# Redesigning an antibody against a DUF3310 domain-containing protein

The target is a DUF3310 domain-containing protein: MTDNVNHPDHYTQAGIECIDAISAATINKHGIQSVCVANVIKYLWRYEKKNGLEDVKKARWYLERLVLELEAKNAFS

The starting antibody Fv, numbered sequentially along each chain: VH: QVQLVQSGAEVKKPGASVKVSCKAFGYTFTDYYMHWVRQAPGQGLEWVGWIDPDLGLTNYAQKFQGRVTMTRDTSISTAYMELSRLRSDDTAVYYCARAEYPFLGMDIWGQGTMVTVSS VL: DIQMTQSPSSVSASVGDRVTIACRASESIYNDLNWYQQRPGKAPQLLIYAADKLESGVPSRFSGSGSGTDFTLTINSLQPEDFATYYCQQEYDLPFTFGGGTKLEIK

Folding the sequences together gives this model.
Amino acid sequence: MTDNVNHPDHYTQAGIECIDAISAATINKHGIQSVCVANVIKYLWRYEKKNGLEDVKKARWYLERLVLELEAKNAFS
Amino acid sequence: QVQLVQSGAEVKKPGASVKVSCKAFGYTFTDYYMHWVRQAPGQGLEWVGWIDPDLGLTNYAQKFQGRVTMTRDTSISTAYMELSRLRSDDTAVYYCARAEYPFLGMDIWGQGTMVTVSS
Amino acid sequence: DIQMTQSPSSVSASVGDRVTIACRASESIYNDLNWYQQRPGKAPQLLIYAADKLESGVPSRFSGSGSGTDFTLTINSLQPEDFATYYCQQEYDLPFTFGGGTKLEIK
């Protein structure tokens, strides 16, 4: 039985949880970059089972925000 | 109508903990970040942190790290903030506030919960 | 942490006046700045997001401008309901931080 409060069906795939994939992808990231990566993964993980195109647009928003952040940091190299 | 309704005022002694609740109405609770912001009497606003109610992921301001825990119960559309090891300078009104994107402003605020810490 | 400095800390003005409030960030925050209004005894209300965009339902006499480190909130033709405290807030980097507030009082 799926625990929809803590482990909703749209966040479990191939025997792993979305939060575990987020943890792996953000393990050495902090601040805004970590937030952006986490949300890109979250919205790409869930879109087919939840909000479809709207979730993909949300993922794009966070990815574009991450690009901006990285471009700002690279201006000092 | 979209609104956030917070639990009632609390009076605590130093060293205790407080848990404030924030119940969401009129919108999909898991589609919005929930921020917590406090305001000491006669002072300005201070960001405490946020929770993504969908995944339960949190981020706290460094000064509260280790003392604050933000949780939620999606079955009743309610967010919680617990602050431990209270001291007198934690006396403040604590607000919950939602945001669709954490970078585009907090559009709906709760009414605030006064937490008074006195010996 | 990004420090947000508001000036002035208070201002007295009359109904019908034009008022400007300044907010300065300790480093560039691009356009990731919000303005909030707080009436006495009430929760804050979002006025302006992304430096210059009016939140739905906010009167057009409010406007925001600026980018980078220097930002301004302008209130044209003050109304009685505009006497409140105004806060800027950056959302560029964590932790999010607020300016110290500007109290707008009736003269």
């Amino acid at each position: 039985m799926t625990d929809n409060v803590n482990h909703p069906d749209h966040y479990t795939q191939a025997g792993i949880e979305c939060i575990d994939a987020i943890s792996a992808a953000t393990i050495n990231k902090h601040g805004i970059q970590s937030v952006c990566v986490a949300n890109v993964i979250k919205y790409l993980w869930r879109y087919e089972k939840k909000n479809g195109l709207e979730d993909v647009k949300k993922a794009r928003w966070y990815l574009e925000r991450l690009v901006l952040e990285l471009e700002a940091k690279n201006a000092f190299s | 109508q979209v609104q956030l309704v917070q639990s009632g005022a609390e009076v605590k002694k130093p060293g205790a903990s407080v848990k404030v609740s924030c119940k969401a109405f009129g919108y999909t609770f898991t589609d919005y970040y929930m921020h917590w912001v406090r305001q000491a009497p006669g002072q300005g606003l201070e960001w405490v942190g946020w929770i993504d109610p969908d995944l339960g992921l949190t981020n706290y301001a460094q000064k509260f790290q280790g003392r604050v825990t933000m949780t939620r119960d999606t079955s009743i559309s309610t967010a919680y903030m617990e602050l431990s090891r209270l001291r007198s300078d934690d006396t403040a009104v604590y607000y919950c506030a939602r945001a669709e994107y954490p970078f585009l402003g907090m559009d709906i605020w709760g009414q605030g919960t006064m937490v008074t810490v006195s010996s | 942490d990004i420090q947000m400095t508001q000036s002035p800390s208070s201002v007295s003005a009359s109904v019908g006046d034009r008022v400007t409030i300044a907010c300065r960030a300790s480093e560039s925050i691009y356009n990731d700045l919000n303005w909030y209004q707080q009436r006495p005894g009430k929760a804050p209300q979002l006025l302006i997001y992304a430096a210059d965009k009016l939140e739905s339902g906010v009167p057009s006499r409010f406007s925001g401008s600026g980018s980078g480190t220097d930002f301004t909130l302008t209130i044209n033709s003050l109304q009685p309901e505009d006497f409140a405290t105004y806060y800027c807030q950056q959302e560029y980097d964590l932790p999010f931080t607020f300016g110290g507030g500007t109290k707008l009082e009736i003269k």

Every structure and every effect on binding described here is a computational prediction, not a measurement.

## The heavy-chain CDR-H1 and CDR-H2 loops

The first step, heavy-chain p.Thr30Gly with p.Asp31His, is predicted to impair binding. The original residues only graze the target, Thr30 at its Lys50 and Asp31 at its Arg46, Asn51 and Lys58. The variant cannot be placed reliably. Removing an acid beside this basic patch could hurt, as could loosening the loop with glycine.

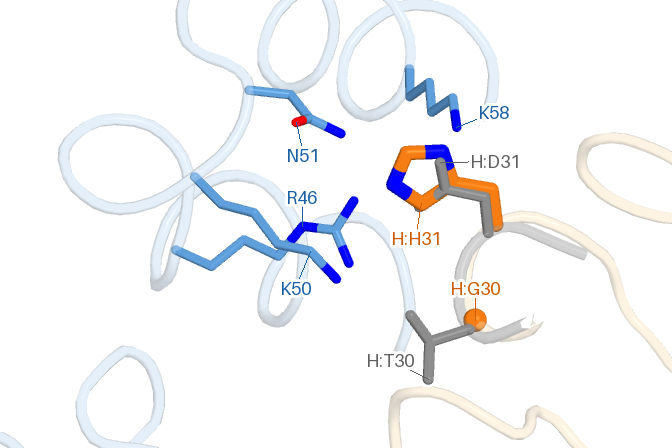
Heavy-chain p.Thr30Gly and p.Asp31His overlaid on the earlier pose near target Arg46, Lys50 and Lys58, with old side chains gray, new ones orange and target residues blue. Dashes in these pictures mark polar contacts in a single prediction; the discussion ignores those that don't recur across predictions.

Here heavy-chain p.Asp54Tyr with light-chain p.Asp93Ile lowers predicted binding. Heavy-chain Asp54 hydrogen-bonds to target Tyr11 and forms salt bridges with target Lys42, Arg46 and Lys50, whereas light-chain Asp93 only brushes target Ile32. No dependable pose emerges, but a neutral tyrosine cannot replace those salt bridges, making it the likelier cause.

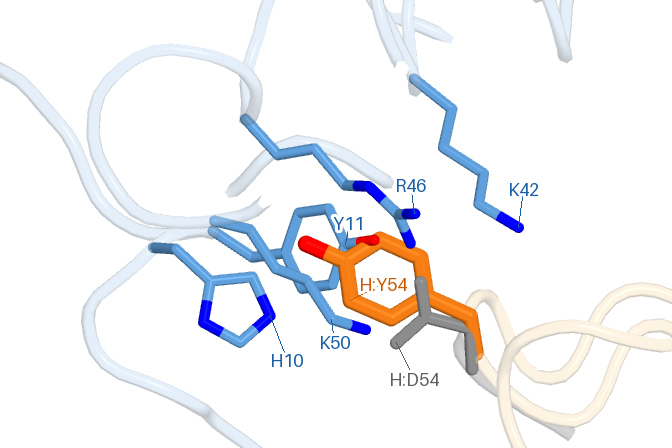
Heavy-chain p.Asp54Tyr overlaid on the earlier pose near target Tyr11, Lys42, Arg46 and Lys50.

## CDR-H3, CDR-H2 and the light-chain loops

For heavy-chain p.Tyr101Trp with light-chain p.Tyr92His, the predicted verdict is an improved binder. Heavy-chain Trp101 rests against target Trp61 and Tyr62 as the tyrosine does, but offers a broader ring. Light-chain His92 replaces glancing contacts with two hydrogen bonds to target Arg65, one through the backbone.

Nearby, light-chain Asp93 gains a hydrogen bond to the backbone of target Ile32, while approaching the like-charged target Glu69. Target Arg65 loses its salt bridge with light-chain Asp32 and its packing with heavy-chain Phe103, and heavy-chain Leu104 leaves target Trp61. Either substitution could drive the net gain, and both enter the running best.

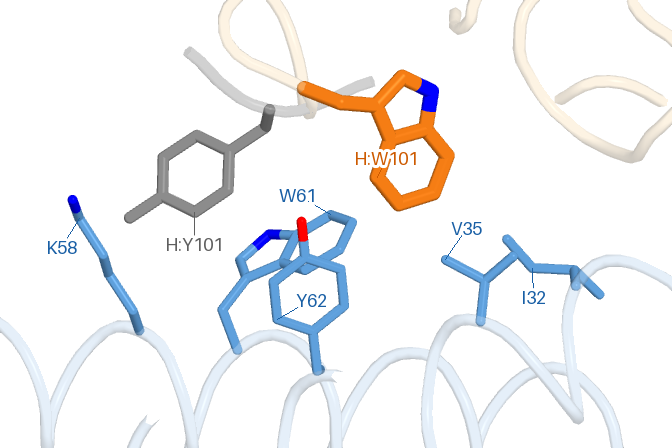
Heavy-chain p.Tyr101Trp beside target Lys58, Trp61 and Tyr62.

Heavy-chain p.Leu57Phe with p.Ala99Thr is predicted to improve binding. Leu57 lies against target Ile19 and Ile22, while the larger Phe57 covers target Ile22 and Ala38, another nonpolar pair. Heavy-chain position 99 makes no lasting contact in either form, so any effect there is presumably indirect. Both substitutions are carried forward.

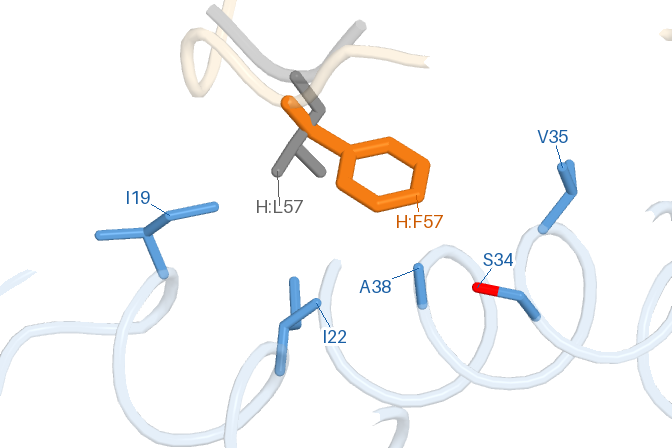
Heavy-chain p.Leu57Phe among target Ile19, Ile22 and Ala38.

Here light-chain p.Tyr30Ser with p.Asp93Arg sharply lowers predicted binding. In the running best, Tyr30 leans on target Leu68, and Asp93 both touches target Ile32 and hydrogen-bonds to its backbone. Arginine might seem a good partner for the nearby target Glu69, yet the variant has no convincing pose. Serine may be too small, and arginine's side chain cannot accept a hydrogen bond as aspartate's can.

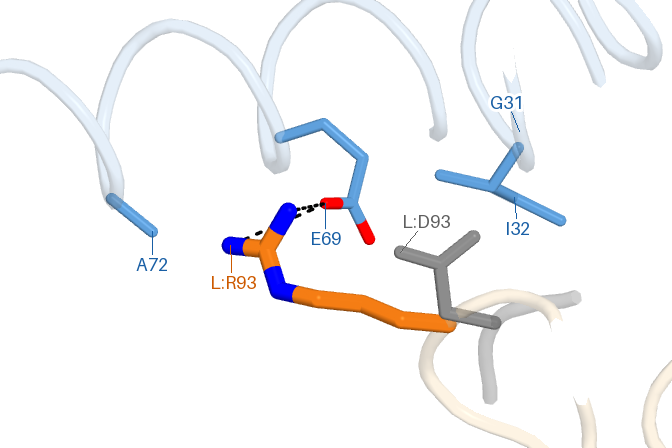
Light-chain p.Asp93Arg near target Gly31, Ile32 and Glu69.

For heavy-chain p.Phe57Leu with p.Thr58Ala, the computed verdict is a better binder. The restored Leu57 trades target Ile22 and Ala38 for Ile19, while heavy-chain Leu55 shifts from target Cys18 to Ile22. Heavy-chain position 58 has no stable contact before or after, so the contacts do not clearly explain the gain. This variant becomes the running best.

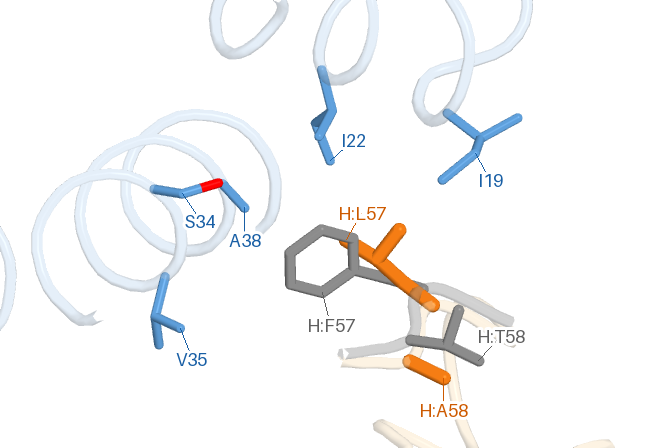
Heavy-chain p.Phe57Leu and p.Thr58Ala near target Ile19, Ile22 and Ala38.

## Around target Lys42, Trp61 and Tyr62

Heavy-chain p.Asp52Leu with p.Asn59Tyr is expected to impair binding severely. Asp52 forms a salt bridge with target Lys42, while Asn59 only skims target Val35. The variant's placement is uncertain, but exchanging the lysine's charged partner for a hydrocarbon is a plausible cause.

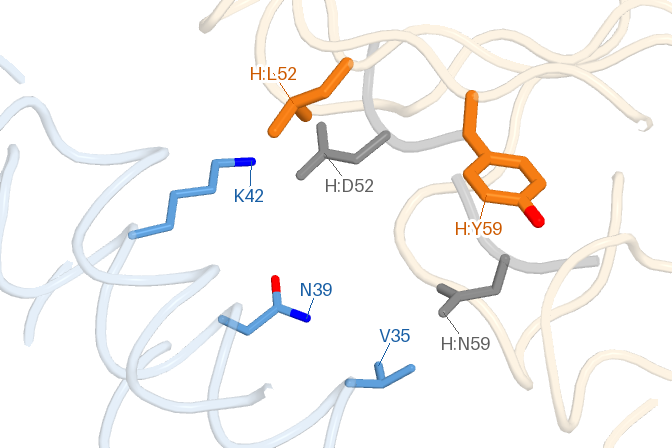
Heavy-chain p.Asp52Leu and p.Asn59Tyr beside target Val35, Asn39 and Lys42.

Here heavy-chain p.Leu57Phe with p.Phe103Val lowers modelled binding. Phe57 keeps target Ile19 and adds Ile22 and Ala38, as heavy-chain Leu55 moves back to target Cys18. However, heavy-chain Phe103 spans target Ile32, Trp61 and Tyr62, and valine reaches only Trp61. Since Phe57 also appears in an earlier improved design, the lost ring at 103 is the stronger suspect.

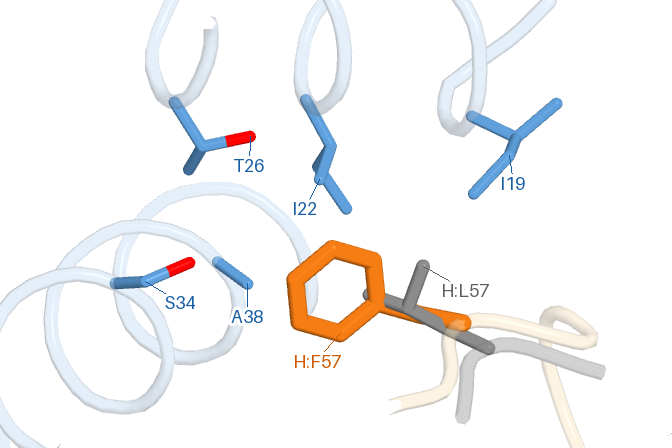
Heavy-chain p.Leu57Phe with target Ile19, Ile22, Thr26 and Ala38.

For heavy-chain p.Asn59Gly with p.Trp101Leu, the prediction is a much weaker binder. In the running best, Trp101 sits against target Lys58, Trp61 and Tyr62 and hydrogen-bonds to that tyrosine. Leucine only grazes target Tyr43 and Tyr62. Gly59 gives up a faint contact with target Val35, and heavy-chain Leu55 loses target Ile22. The missing indole, with its flat face and hydrogen-bond donor, likely matters most.

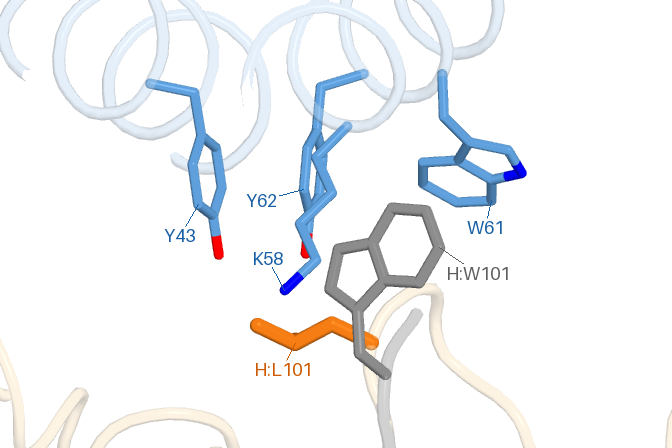
Heavy-chain p.Trp101Leu among target Tyr43, Lys58, Trp61 and Tyr62.

Heavy-chain p.Tyr33Lys with p.Phe103Pro is predicted to impair binding. Lys33 preserves the hydrogen bond to target Asn39 and adds one to target Tyr43, but brings positive charge close to target Lys42. Pro103 retains only target Trp61, and light-chain Asp93 and Leu94 lose, respectively, a hydrogen bond and packing with target Ile32. Heavy-chain Glu100 also nears the like-charged target Glu54. New salt bridges from heavy-chain Asp31 and Asp54 to target Lys50 apparently cannot compensate.

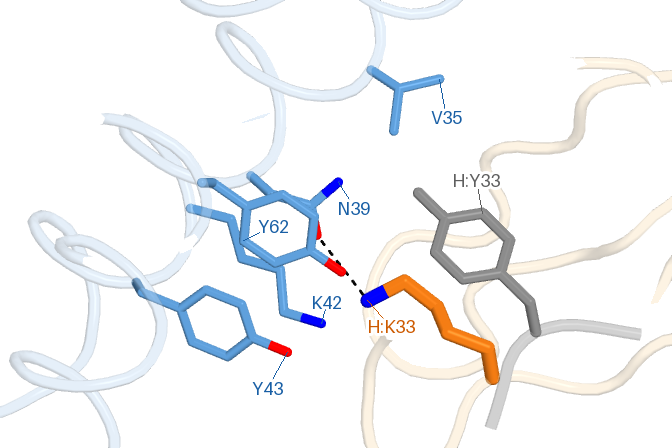
Heavy-chain p.Tyr33Lys beside target Asn39, Lys42 and Tyr43.

Here heavy-chain p.Asp54Arg with p.Phe103Tyr greatly lowers predicted binding. No reliable pose is found, but arginine would be expected to repel target Lys42 and Arg46, which Asp54 attracts. Tyr103 adds a hydroxyl near target Ile32, Trp61 and Tyr62, an effect this step cannot separate.

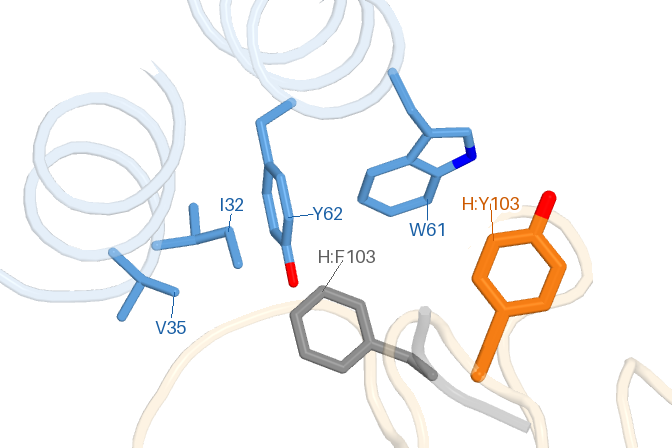
Heavy-chain p.Phe103Tyr overlaid on the earlier pose near target Ile32, Trp61 and Tyr62.

For heavy-chain p.Asp52Tyr with light-chain p.Tyr30Met, the computed verdict is a badly impaired binder. The pair removes an acidic partner of target Lys42 and the ring lying on target Leu68, leaving the pose uncertain. Both positions have changed in earlier steep declines, so either could contribute.

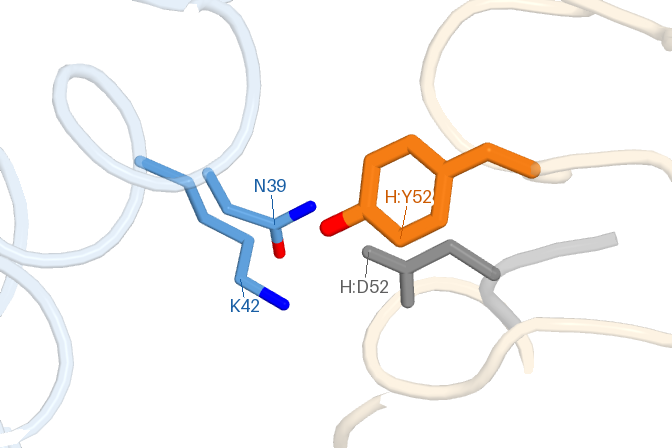
Heavy-chain p.Asp52Tyr beside target Asn39 and Lys42.

Heavy-chain p.Tyr33Thr with p.Trp101Val is expected to weaken binding by a wide margin. The variant cannot be positioned with confidence. Threonine is likely too short to reach target Asn39 as Tyr33 does, and valine offers target Trp61 and Tyr62 much less surface than tryptophan.

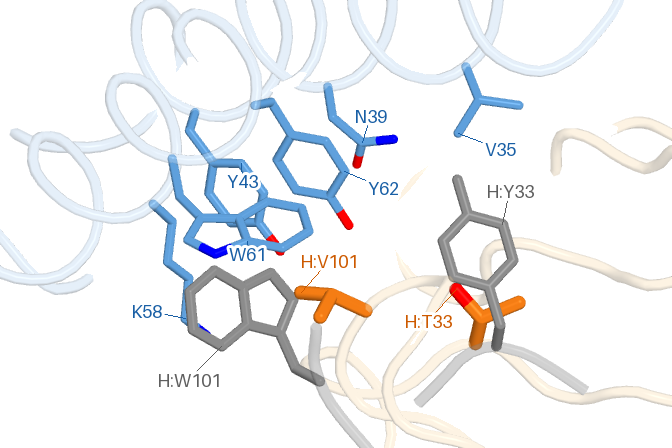
Heavy-chain p.Tyr33Thr and p.Trp101Val near target Asn39, Trp61 and Tyr62.

## CDR-H3 and CDR-L3

Here heavy-chain p.Glu100Tyr with light-chain p.His92Tyr lowers predicted binding. Heavy-chain Glu100 has no regular partner on the target, and its replacement only brushes target Lys58. Light-chain Tyr92 keeps the backbone hydrogen bond to target Arg65 but exchanges histidine's second bond for packing. Heavy-chain Phe103 also slips off target Ile32.

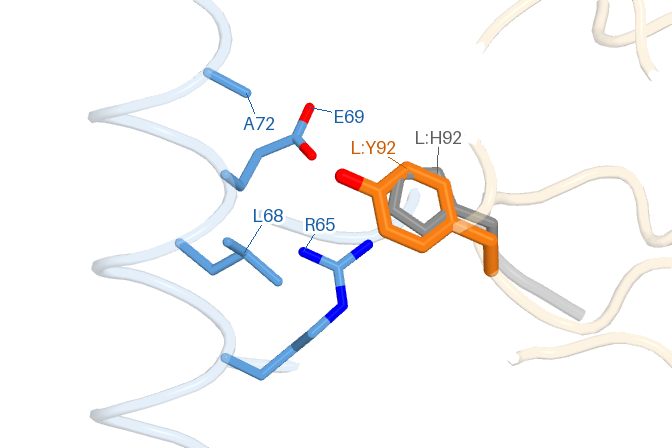
Light-chain p.His92Tyr beside target Arg65, Leu68 and Glu69.

For heavy-chain p.Phe103Ser with light-chain p.His92Tyr, the modelled verdict is an impaired binder. The small, polar serine keeps none of phenylalanine's contacts with target Ile32, Trp61 and Tyr62, and light-chain Tyr92 again forfeits a hydrogen bond to target Arg65. These two steps suggest that histidine suits this position better, though neither isolates it.

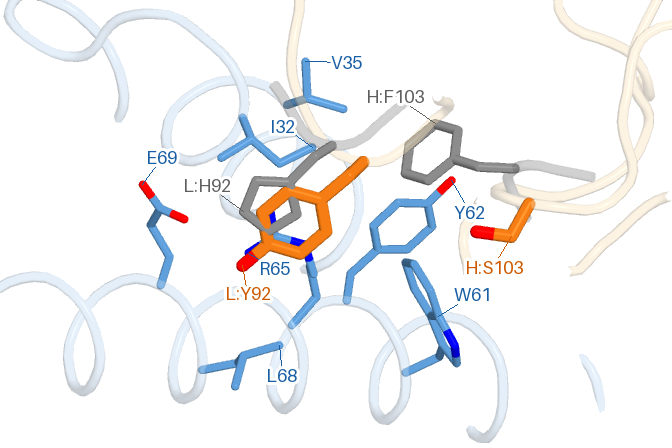
Heavy-chain p.Phe103Ser and light-chain p.His92Tyr near target Ile32, Trp61, Tyr62 and Arg65.

## The CDR-H2 aspartates

Heavy-chain p.Asp52Ser with p.Asp54Arg is predicted to impair binding heavily. The pair removes both acids that bridge to target Lys42 and introduces a positive charge at the position facing target Arg46. No trustworthy pose results, consistent with attraction giving way to repulsion.

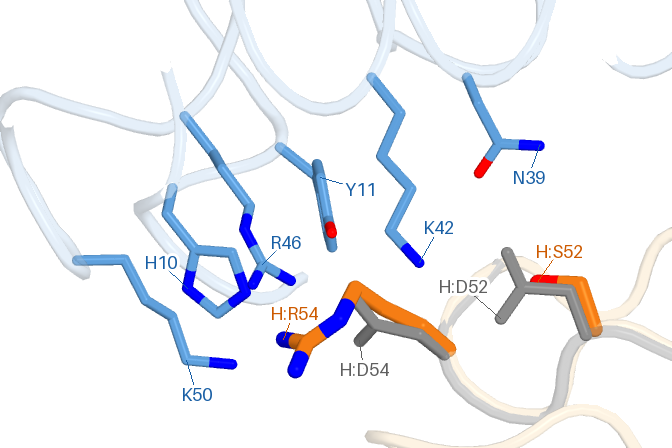
Heavy-chain p.Asp52Ser and p.Asp54Arg overlaid on the earlier pose near target Tyr11, Lys42 and Arg46.

## The whole interface

The overall best design comes from the sixth step and is predicted to bind far better than the start. It carries heavy-chain p.Thr58Ala, p.Ala99Thr and p.Tyr101Trp, plus light-chain p.Tyr92His.

Its sequence: VH: QVQLVQSGAEVKKPGASVKVSCKAFGYTFTDYYMHWVRQAPGQGLEWVGWIDPDLGLANYAQKFQGRVTMTRDTSISTAYMELSRLRSDDTAVYYCARTEWPFLGMDIWGQGTMVTVSS VL: DIQMTQSPSSVSASVGDRVTIACRASESIYNDLNWYQQRPGKAPQLLIYAADKLESGVPSRFSGSGSGTDFTLTINSLQPEDFATYYCQQEHDLPFTFGGGTKLEIK

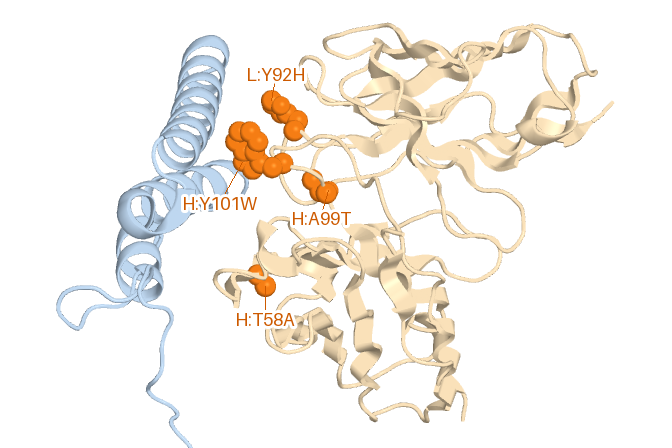
The final complex, with the target pale blue, the binder pale orange and side chains that differ from the start as orange spheres.

Because substitutions always come in pairs, the preference at any single position is an inference. The predictions favor acids at heavy-chain 52 and 54, opposite the target's Lys42 and Arg46 patch. They also favor large aromatic rings, heavy-chain Trp101 and Phe103, against target Trp61 and Tyr62.

Around those anchors, they favor hydrogen bonds from heavy-chain Tyr33 to target Asn39, from light-chain His92 to target Arg65, and from light-chain Asp93 to the backbone of target Ile32. Nonpolar packing completes the modelled interface, with heavy-chain Leu55 and Leu57 covering target Ile22 and Ile19, and light-chain Tyr30 covering target Leu68.

The predictions argue against neutralizing the CDR-H2 aspartates, placing positive charge near target Lys42, or shrinking the aromatic side chains of CDR-H3.